The target is a helix-hairpin-helix DNA-binding motif class 1 domain-containing protein from a marine sediment metagenome.

Target sequence, possibly a single domain: MSNELERVSGIGPVSATNLNKAGVKTIEEIAVAKPEDLAWIKGIGIISARKIIENANDLLKLEKNIQLVLDSIKENVIK

Starting nanobody, numbered sequentially along the chain: EVQLVESGGGLVQPGGSLRLSCAASGYTVSSYHHGWYRQAPGKGREFVAAILKNGLTNYADSVKGRFTISRDNSKNTVYLQMNSLRAEDTAVYYCAAKRRILSREQYWGQGTQVTVSS

Structure prediction before any mutation:
């Protein structure tokens, strides 16, 4: 089964599994984490932790923006 | 009461070795994740190594291959074996413990000084 965290650029299968085993399961949790906390996880260094957090925030923002565009399209089709 | 006490620091020549101990009380060491941090004069606190409840370890790139984190559940103690020490390893070393990786609650020892100088 694919791991939800792998949707974040910089999180591969091994890192995602290690994060899940450590109790970190959602992209939202990654987005608000401190880099030094993620650096405890095998496969994640402090530099990659910062990038992973940034990527998680970008992904969440992108998904929100896609939904806003879809909502806008629905309104314009009805007109 | 959760307490962590570091020991084993000292003065050592470059290339030497030290073993730091972090004696835990008030909890079972295997029930928490543990980490070592260090802080050199005038610098921020830097991650060094971690050992998770499940036994997985991680290291900062600067110490990989030279330092080893471990624990002894019978002594309720976490260790940092430091080999091939360099001047840049000079710092106060802190033991930390937390129940969850993303916990806001993290326990710290008072630190032990490591000085690497010829």
């Amino acid at each position: 089964m694919s791991n939800e965290l792998e949707r974040v650029s910089g999180i591969g299968p091994v890192s995602a599994t290690n994060l899940n085993k450590a109790g970190v399961k959602t992209i939202e949790e990654i987005a608000v984490a401190k880099p030094e906390d993620l650096a405890w996880i095998k496969g994640i260094g402090i530099i990659s932790a910062r990038k992973i957090i940034e990527n998680a925030n970008d992904l969440l923002k992108l998904e929100k923006n896609i939904q806003l565009v879809l909502d806008s399209i629905k309104e314009n089709v009805i007109k | 009461e959760v307490q962590l006490v570091e020991s084993g620091g000292g003065l050592v020549q470059p290339g030497g070795s030290l073993r730091l101990s972090c004696a835990a009380s008030g909890y079972t060491v295997s029930s928490y994740h543990h980490g070592w941090y260090r802080q050199a004069p005038g610098k921020g606190r830097e991650f060094v190594a971690a050992i998770l409840k499940n036994g997985l370890t991680n290291y900062a790139d600067s110490v990989k291959g030279r330092f080893t984190i471990s624990r002894d559940n019978s002594k309720n103690t976490v260790y940092l074996q430091m080999n091939s020490l360099r001047a840049e390893d000079t710092a106060v070393y802190y033991c930390a413990a937390k129940r969850r990786i993303l916990s806001r609650e993290q326990y710290w020892g008072q630190g032990t000084q490591v000085t690497v100088s010829s």

All structures and binding effects described here are computer predictions, not measurements.

Q: The binder's K98, in CDR3, forms a salt bridge with target D37 and lies against target W40. How does K98V compare with the starting design, our reference?

A: It scores far below, and the model cannot place the binder with confidence. Valine probably lacks both the reach and the charge to pair with D37.

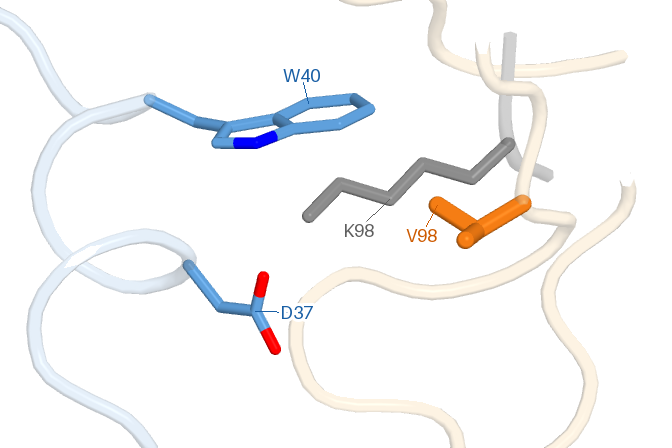
K98V near target D37 and W40, with the old side chain gray, the new one orange and target residues blue. The close-ups each come from a single predicted structure, whose polar contacts are dashed; the description keeps to bonds found in a majority of the models.

Q: In CDR1, the binder's H33 rests against target W40. What does H33D do?

A: Predicted affinity decreases, so the reference stays. Aspartate still touches W40, and the contacts do not explain the drop.

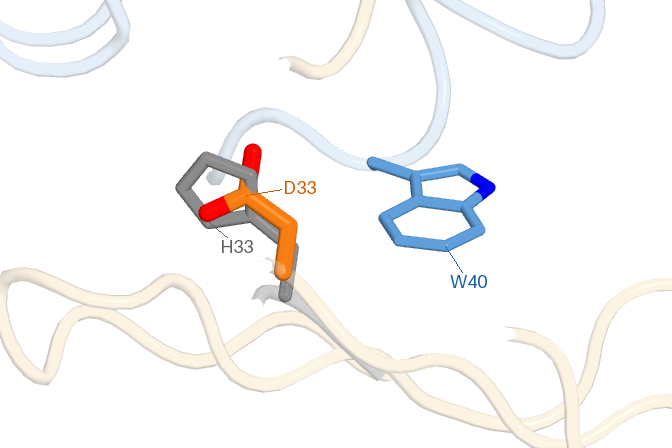
H33D beside target W40.

Q: The next design combines K98R, at the salt bridge to target D37, with E105I, at a CDR3 position with no steady target contact. How does it fare?

A: The pair is computed to be favorable and becomes the reference. R98 keeps the bridge and lies along target D37 and W40, while I105 adds contact with W40. Retaining the charge while burying more tryptophan surface plausibly helps, though neither swap is tested alone.

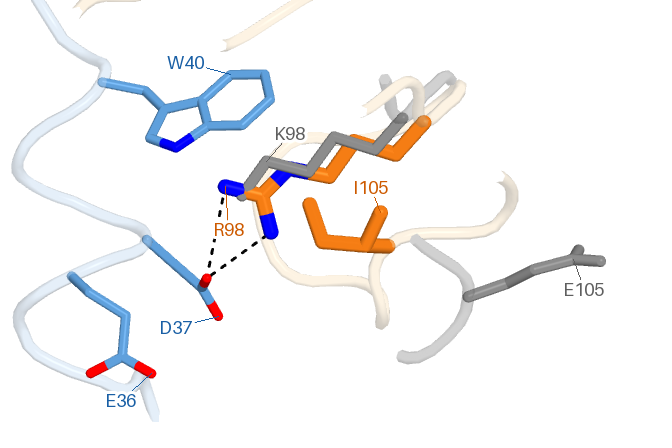
K98R and E105I with target E36, D37 and W40.

Q: The binder's H33 contacts target W40, and nearby G35 only grazes it. What follows from H33Y with G35D?

A: Predicted affinity decreases sharply, and no reliable pose emerges. A larger ring or a buried charge could disrupt the space around W40, so either swap may be responsible.

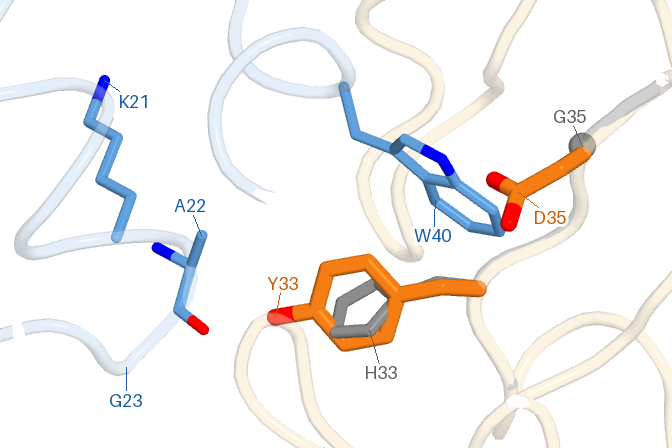
H33Y and G35D overlaid on the reference pose, with target K21, A22, G23 and W40.

Q: In CDR2, the binder's L56 just brushes target N18 and K42. What is the effect of L56D?

A: This design scores above the reference and replaces it. D56 settles against target K42. With target K21 also nearby, an acid likely suits this positive patch better than leucine does.

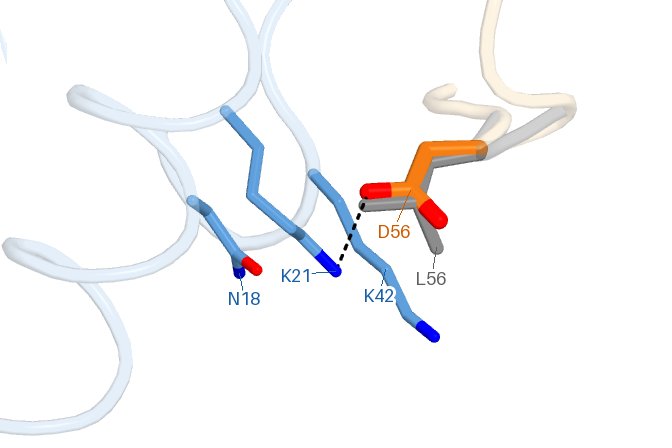
L56D with target N18, K21 and K42.

Q: The binder's H33 touches target W40, and its CDR3 residue I101 touches target D37, W40 and I41. What happens when H33D is paired with I101P?

A: Predicted affinity increases, and both swaps join the reference. D33 stays on W40, while P101 sits against the target's A22, G23 and V24. Elsewhere, binder L52 reaches target A22, and binder N54 and R98 gain hydrogen bonds to the backbones of target K21 and D37, respectively. Since H33D alone was unfavorable earlier, proline may drive the gain by reshaping the loop, or the swaps may depend on each other.

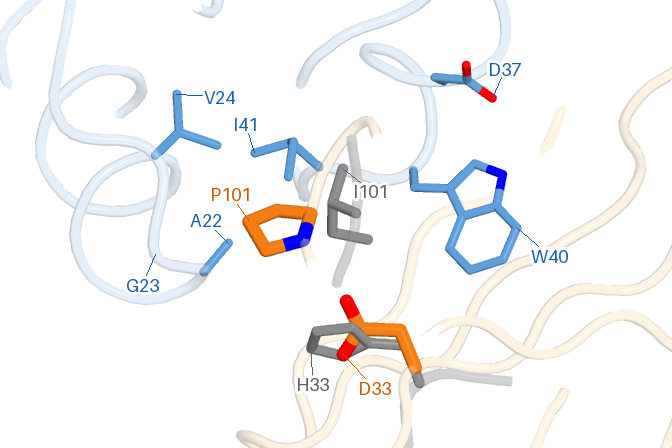
I101P and H33D with target A22, G23, V24, D37, W40 and I41.

Q: The binder's L102, in CDR3, nestles among target V24, E29, A33, D37 and L38. How does L102K score?

A: It falls far below the reference, with no dependable pose. Despite the acids nearby, this pocket seems to need a well-fitted nonpolar side chain, and burying a lysine's charge would be costly.

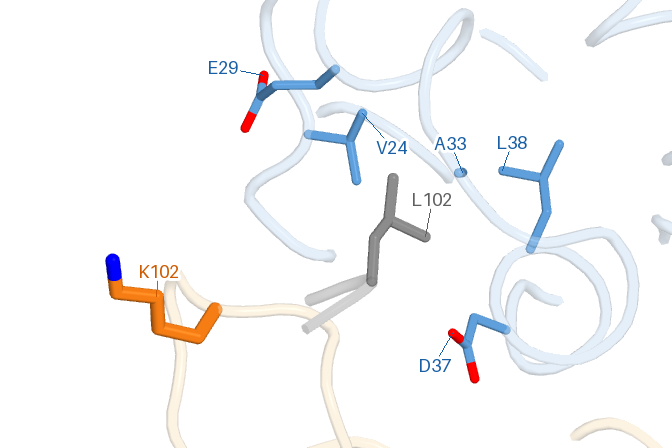
L102K overlaid on the reference pose, with target V24, E29, A33, D37 and L38.

Q: The binder's D33 lies against target W40. What does D33F bring?

A: The swap is computed to be strongly unfavorable. F33 touches target A22 and W40, but binder L52 loses A22, and both binder N54's hydrogen bond and D56's salt bridge to target K21 disappear. The bulky ring probably displaces CDR2.

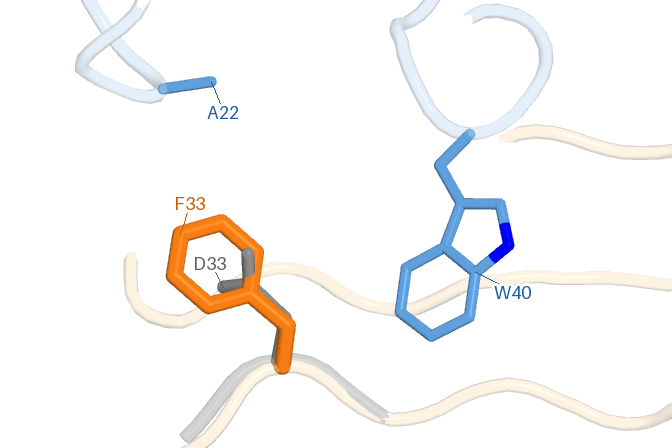
D33F with target A22 and W40.

Q: The binder's D56 pairs with target K21 and touches K42, while its L102 fills the pocket by target V24. What about D56G with L102V?

A: Predicted affinity decreases greatly. G56 has no lasting target contact, and V102 gains target I41 but loses E29 and D37. Binder N58 also drops its hydrogen bond to the target's G43 backbone. The missing charge and the shorter side chain may both contribute.

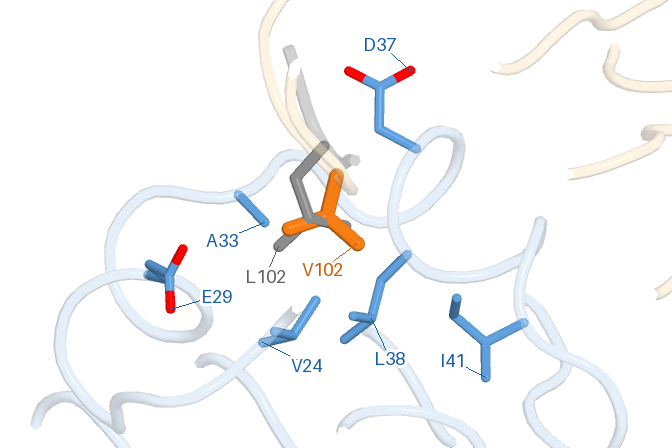
L102V with target V24, E29, A33, D37, L38 and I41.

Q: The binder's D33 touches target W40, and its D56 sits between target K21 and K42. How do the neutral swaps D33N and D56S fare together?

A: The design scores below the reference. N33 keeps W40, but S56 lacks the salt bridge and only skims K42. Binder Y37 gains contact with target E36, while binder R98 loses its backbone hydrogen bond to target D37. Losing the acid at 56 is a plausible cause, though it is not isolated.

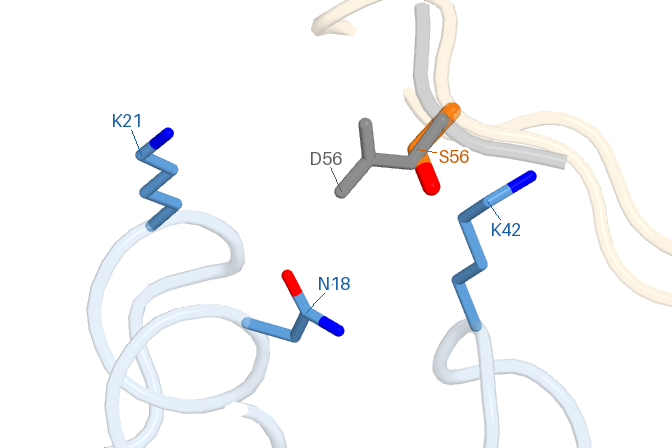
D56S with target N18, K21 and K42.

Q: In CDR2, the binder's N54 hydrogen-bonds to the backbone of target K21. What does N54R change?

A: Predicted affinity decreases steeply. R54 hardly contacts K21, and binder D56 loses hold of both target lysines. A long, positive side chain is probably repelled here and may also compete for D56.

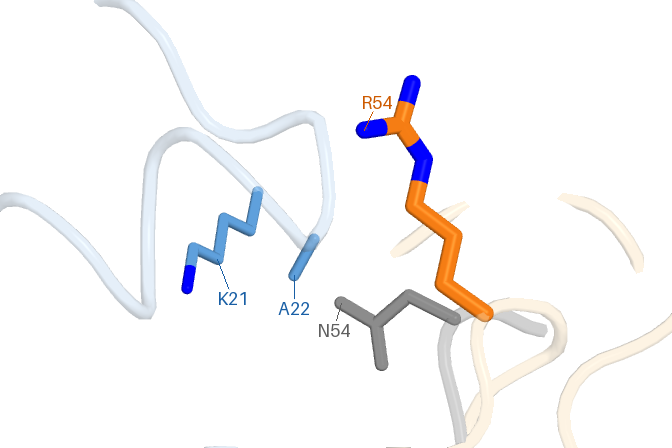
N54R with target K21 and A22.

Q: The binder's G35 lies at the edge of target W40, and its L102 occupies the pocket by target V24 and L38. How does G35L with L102I compare?

A: It scores far below the reference, and its placement is uncertain. Leucine may crowd W40, and isoleucine's branch near the backbone may fit the pocket poorly; the effects cannot be separated.

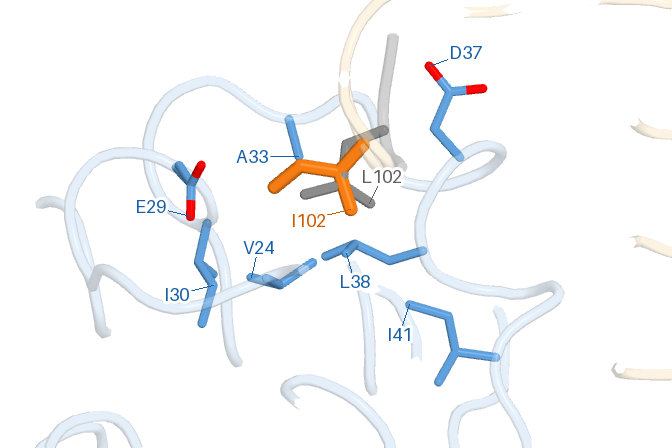
L102I with target V24, E29, I30, A33, D37, L38 and I41.

Q: Beside the binder's pocket-filling L102, its S103 lightly touches target D37. What comes of L102T with S103R?

A: The pair is computed to be highly unfavorable. T102 keeps only target V24 and A33, and R103 finds no stable partner. Binder Y37 and P101 gain target E36 and I41, respectively, but binder L52, P101 and I105 lose target A22, G23 and W40. An underfilled pocket may let the binder shift.

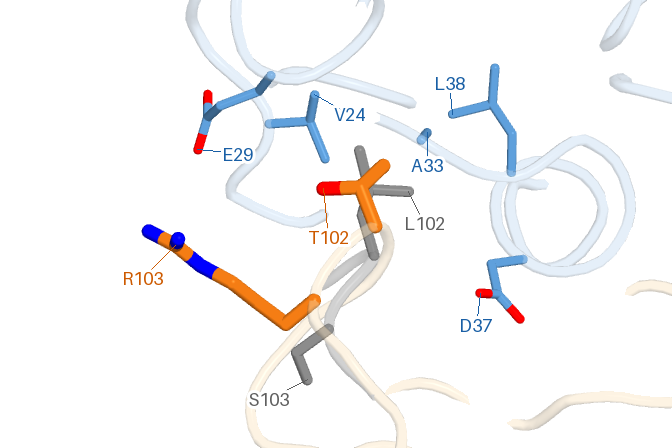
L102T and S103R with target V24, E29, A33, D37 and L38.

Q: The binder's L52, in CDR2, touches target A22 and W40, and its L102 sits by target V24 and L38. What results from L52F with L102H?

A: Predicted affinity decreases by a wide margin, and the model finds no convincing pose. Either ring might be a poor fit for a space that suits leucine, and histidine also adds polarity.

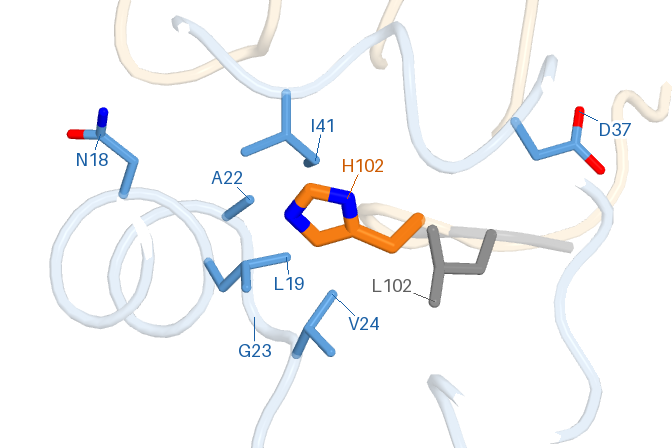
L102H overlaid on the reference pose, with target N18, L19, A22, G23, V24, D37 and I41.

Q: The binder's G35 grazes target W40, and its P101 rests on target A22, G23 and V24. How does G35I with P101W do?

A: This design scores well below the reference and cannot be positioned reliably. Both swaps add considerable bulk, which could keep the surfaces apart.

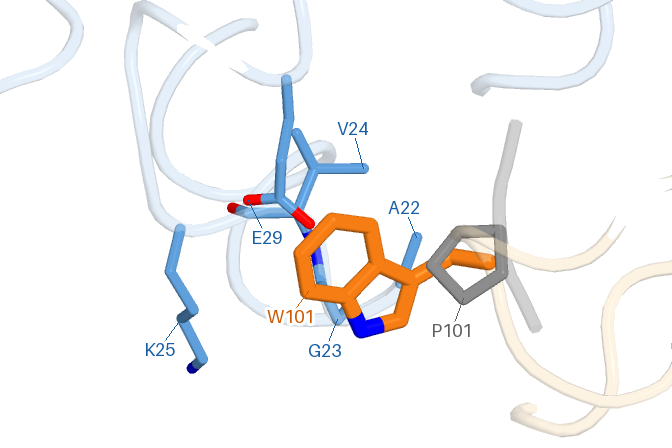
P101W overlaid on the reference pose, with target A22, G23, V24, K25 and E29.

Q: With the binder's G35 bordering target W40 and its L102 in the pocket by target V24, what do G35Y and L102V do together?

A: They are computed to be very unfavorable, leaving no trustworthy pose. The earlier design containing L102V also scored poorly but kept a pose, which hints that tyrosine at 35 adds a clash.

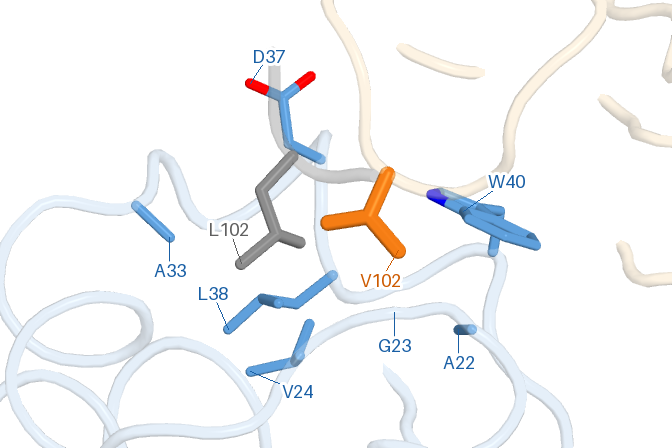
L102V with target A22, G23, V24, A33, D37, L38 and W40.

Q: In CDR2, the binder's A50 and L52 both contact target W40, and L52 also meets target A22. What is the effect of A50V with L52S?

A: Predicted affinity decreases sharply, and the binding position becomes unclear. Valine may crowd the tryptophan while serine removes nonpolar cover, but neither is tested alone.

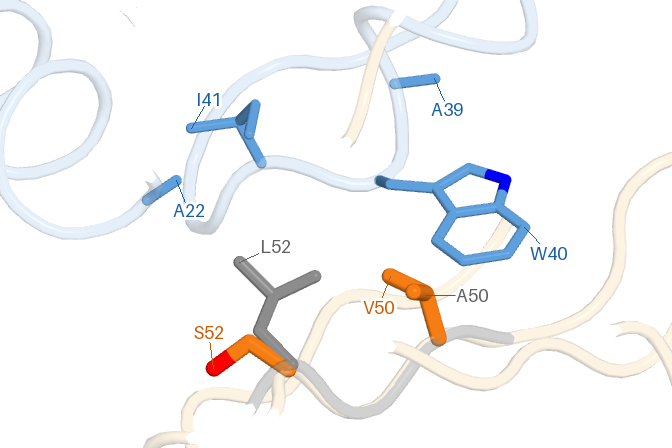
L52S and A50V overlaid on the reference pose, with target A22, A39, W40 and I41.

The best design overall carries H33D, L56D, K98R, I101P and E105I. It scores far above the start, and its interface is predicted with confidence.

Final sequence: EVQLVESGGGLVQPGGSLRLSCAASGYTVSSYDHGWYRQAPGKGREFVAAILKNGDTNYADSVKGRFTISRDNSKNTVYLQMNSLRAEDTAVYYCAARRRPLSRIQYWGQGTQVTVSS

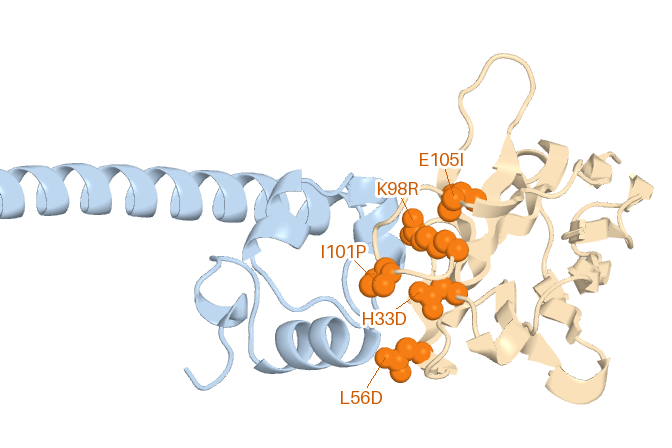
The final complex, with the target pale blue, the binder pale orange and the changed side chains as orange spheres.

The predictions favor a binder that encloses target W40, using D33, framework Y37 and F47, A50, L52, R98 and I105, with Y37 also supplying a hydrogen bond. Small residues at binder positions 35 and 50 appear to leave room for the tryptophan, although they are only changed alongside other swaps.

Around that core, the predictions favor a long, positive side chain at binder 98 for target D37 and an acid at binder 56 for target K21 and K42. Binder N54 and N58 supply hydrogen bonds to the target backbone, at K21 and at A39, I41, G43 and I44, respectively. Proline at binder 101, so far tested only with D33, fits against target A22 to V24. Leucine at binder 102 suits the pocket by target V24, A33 and L38, and every design replacing it scores far lower.

The predictions argue against large aromatic rings at binder 33, added bulk at 35, arginine at 54, loss of charge at 56 or 98, and charged, polar or shorter side chains at 102.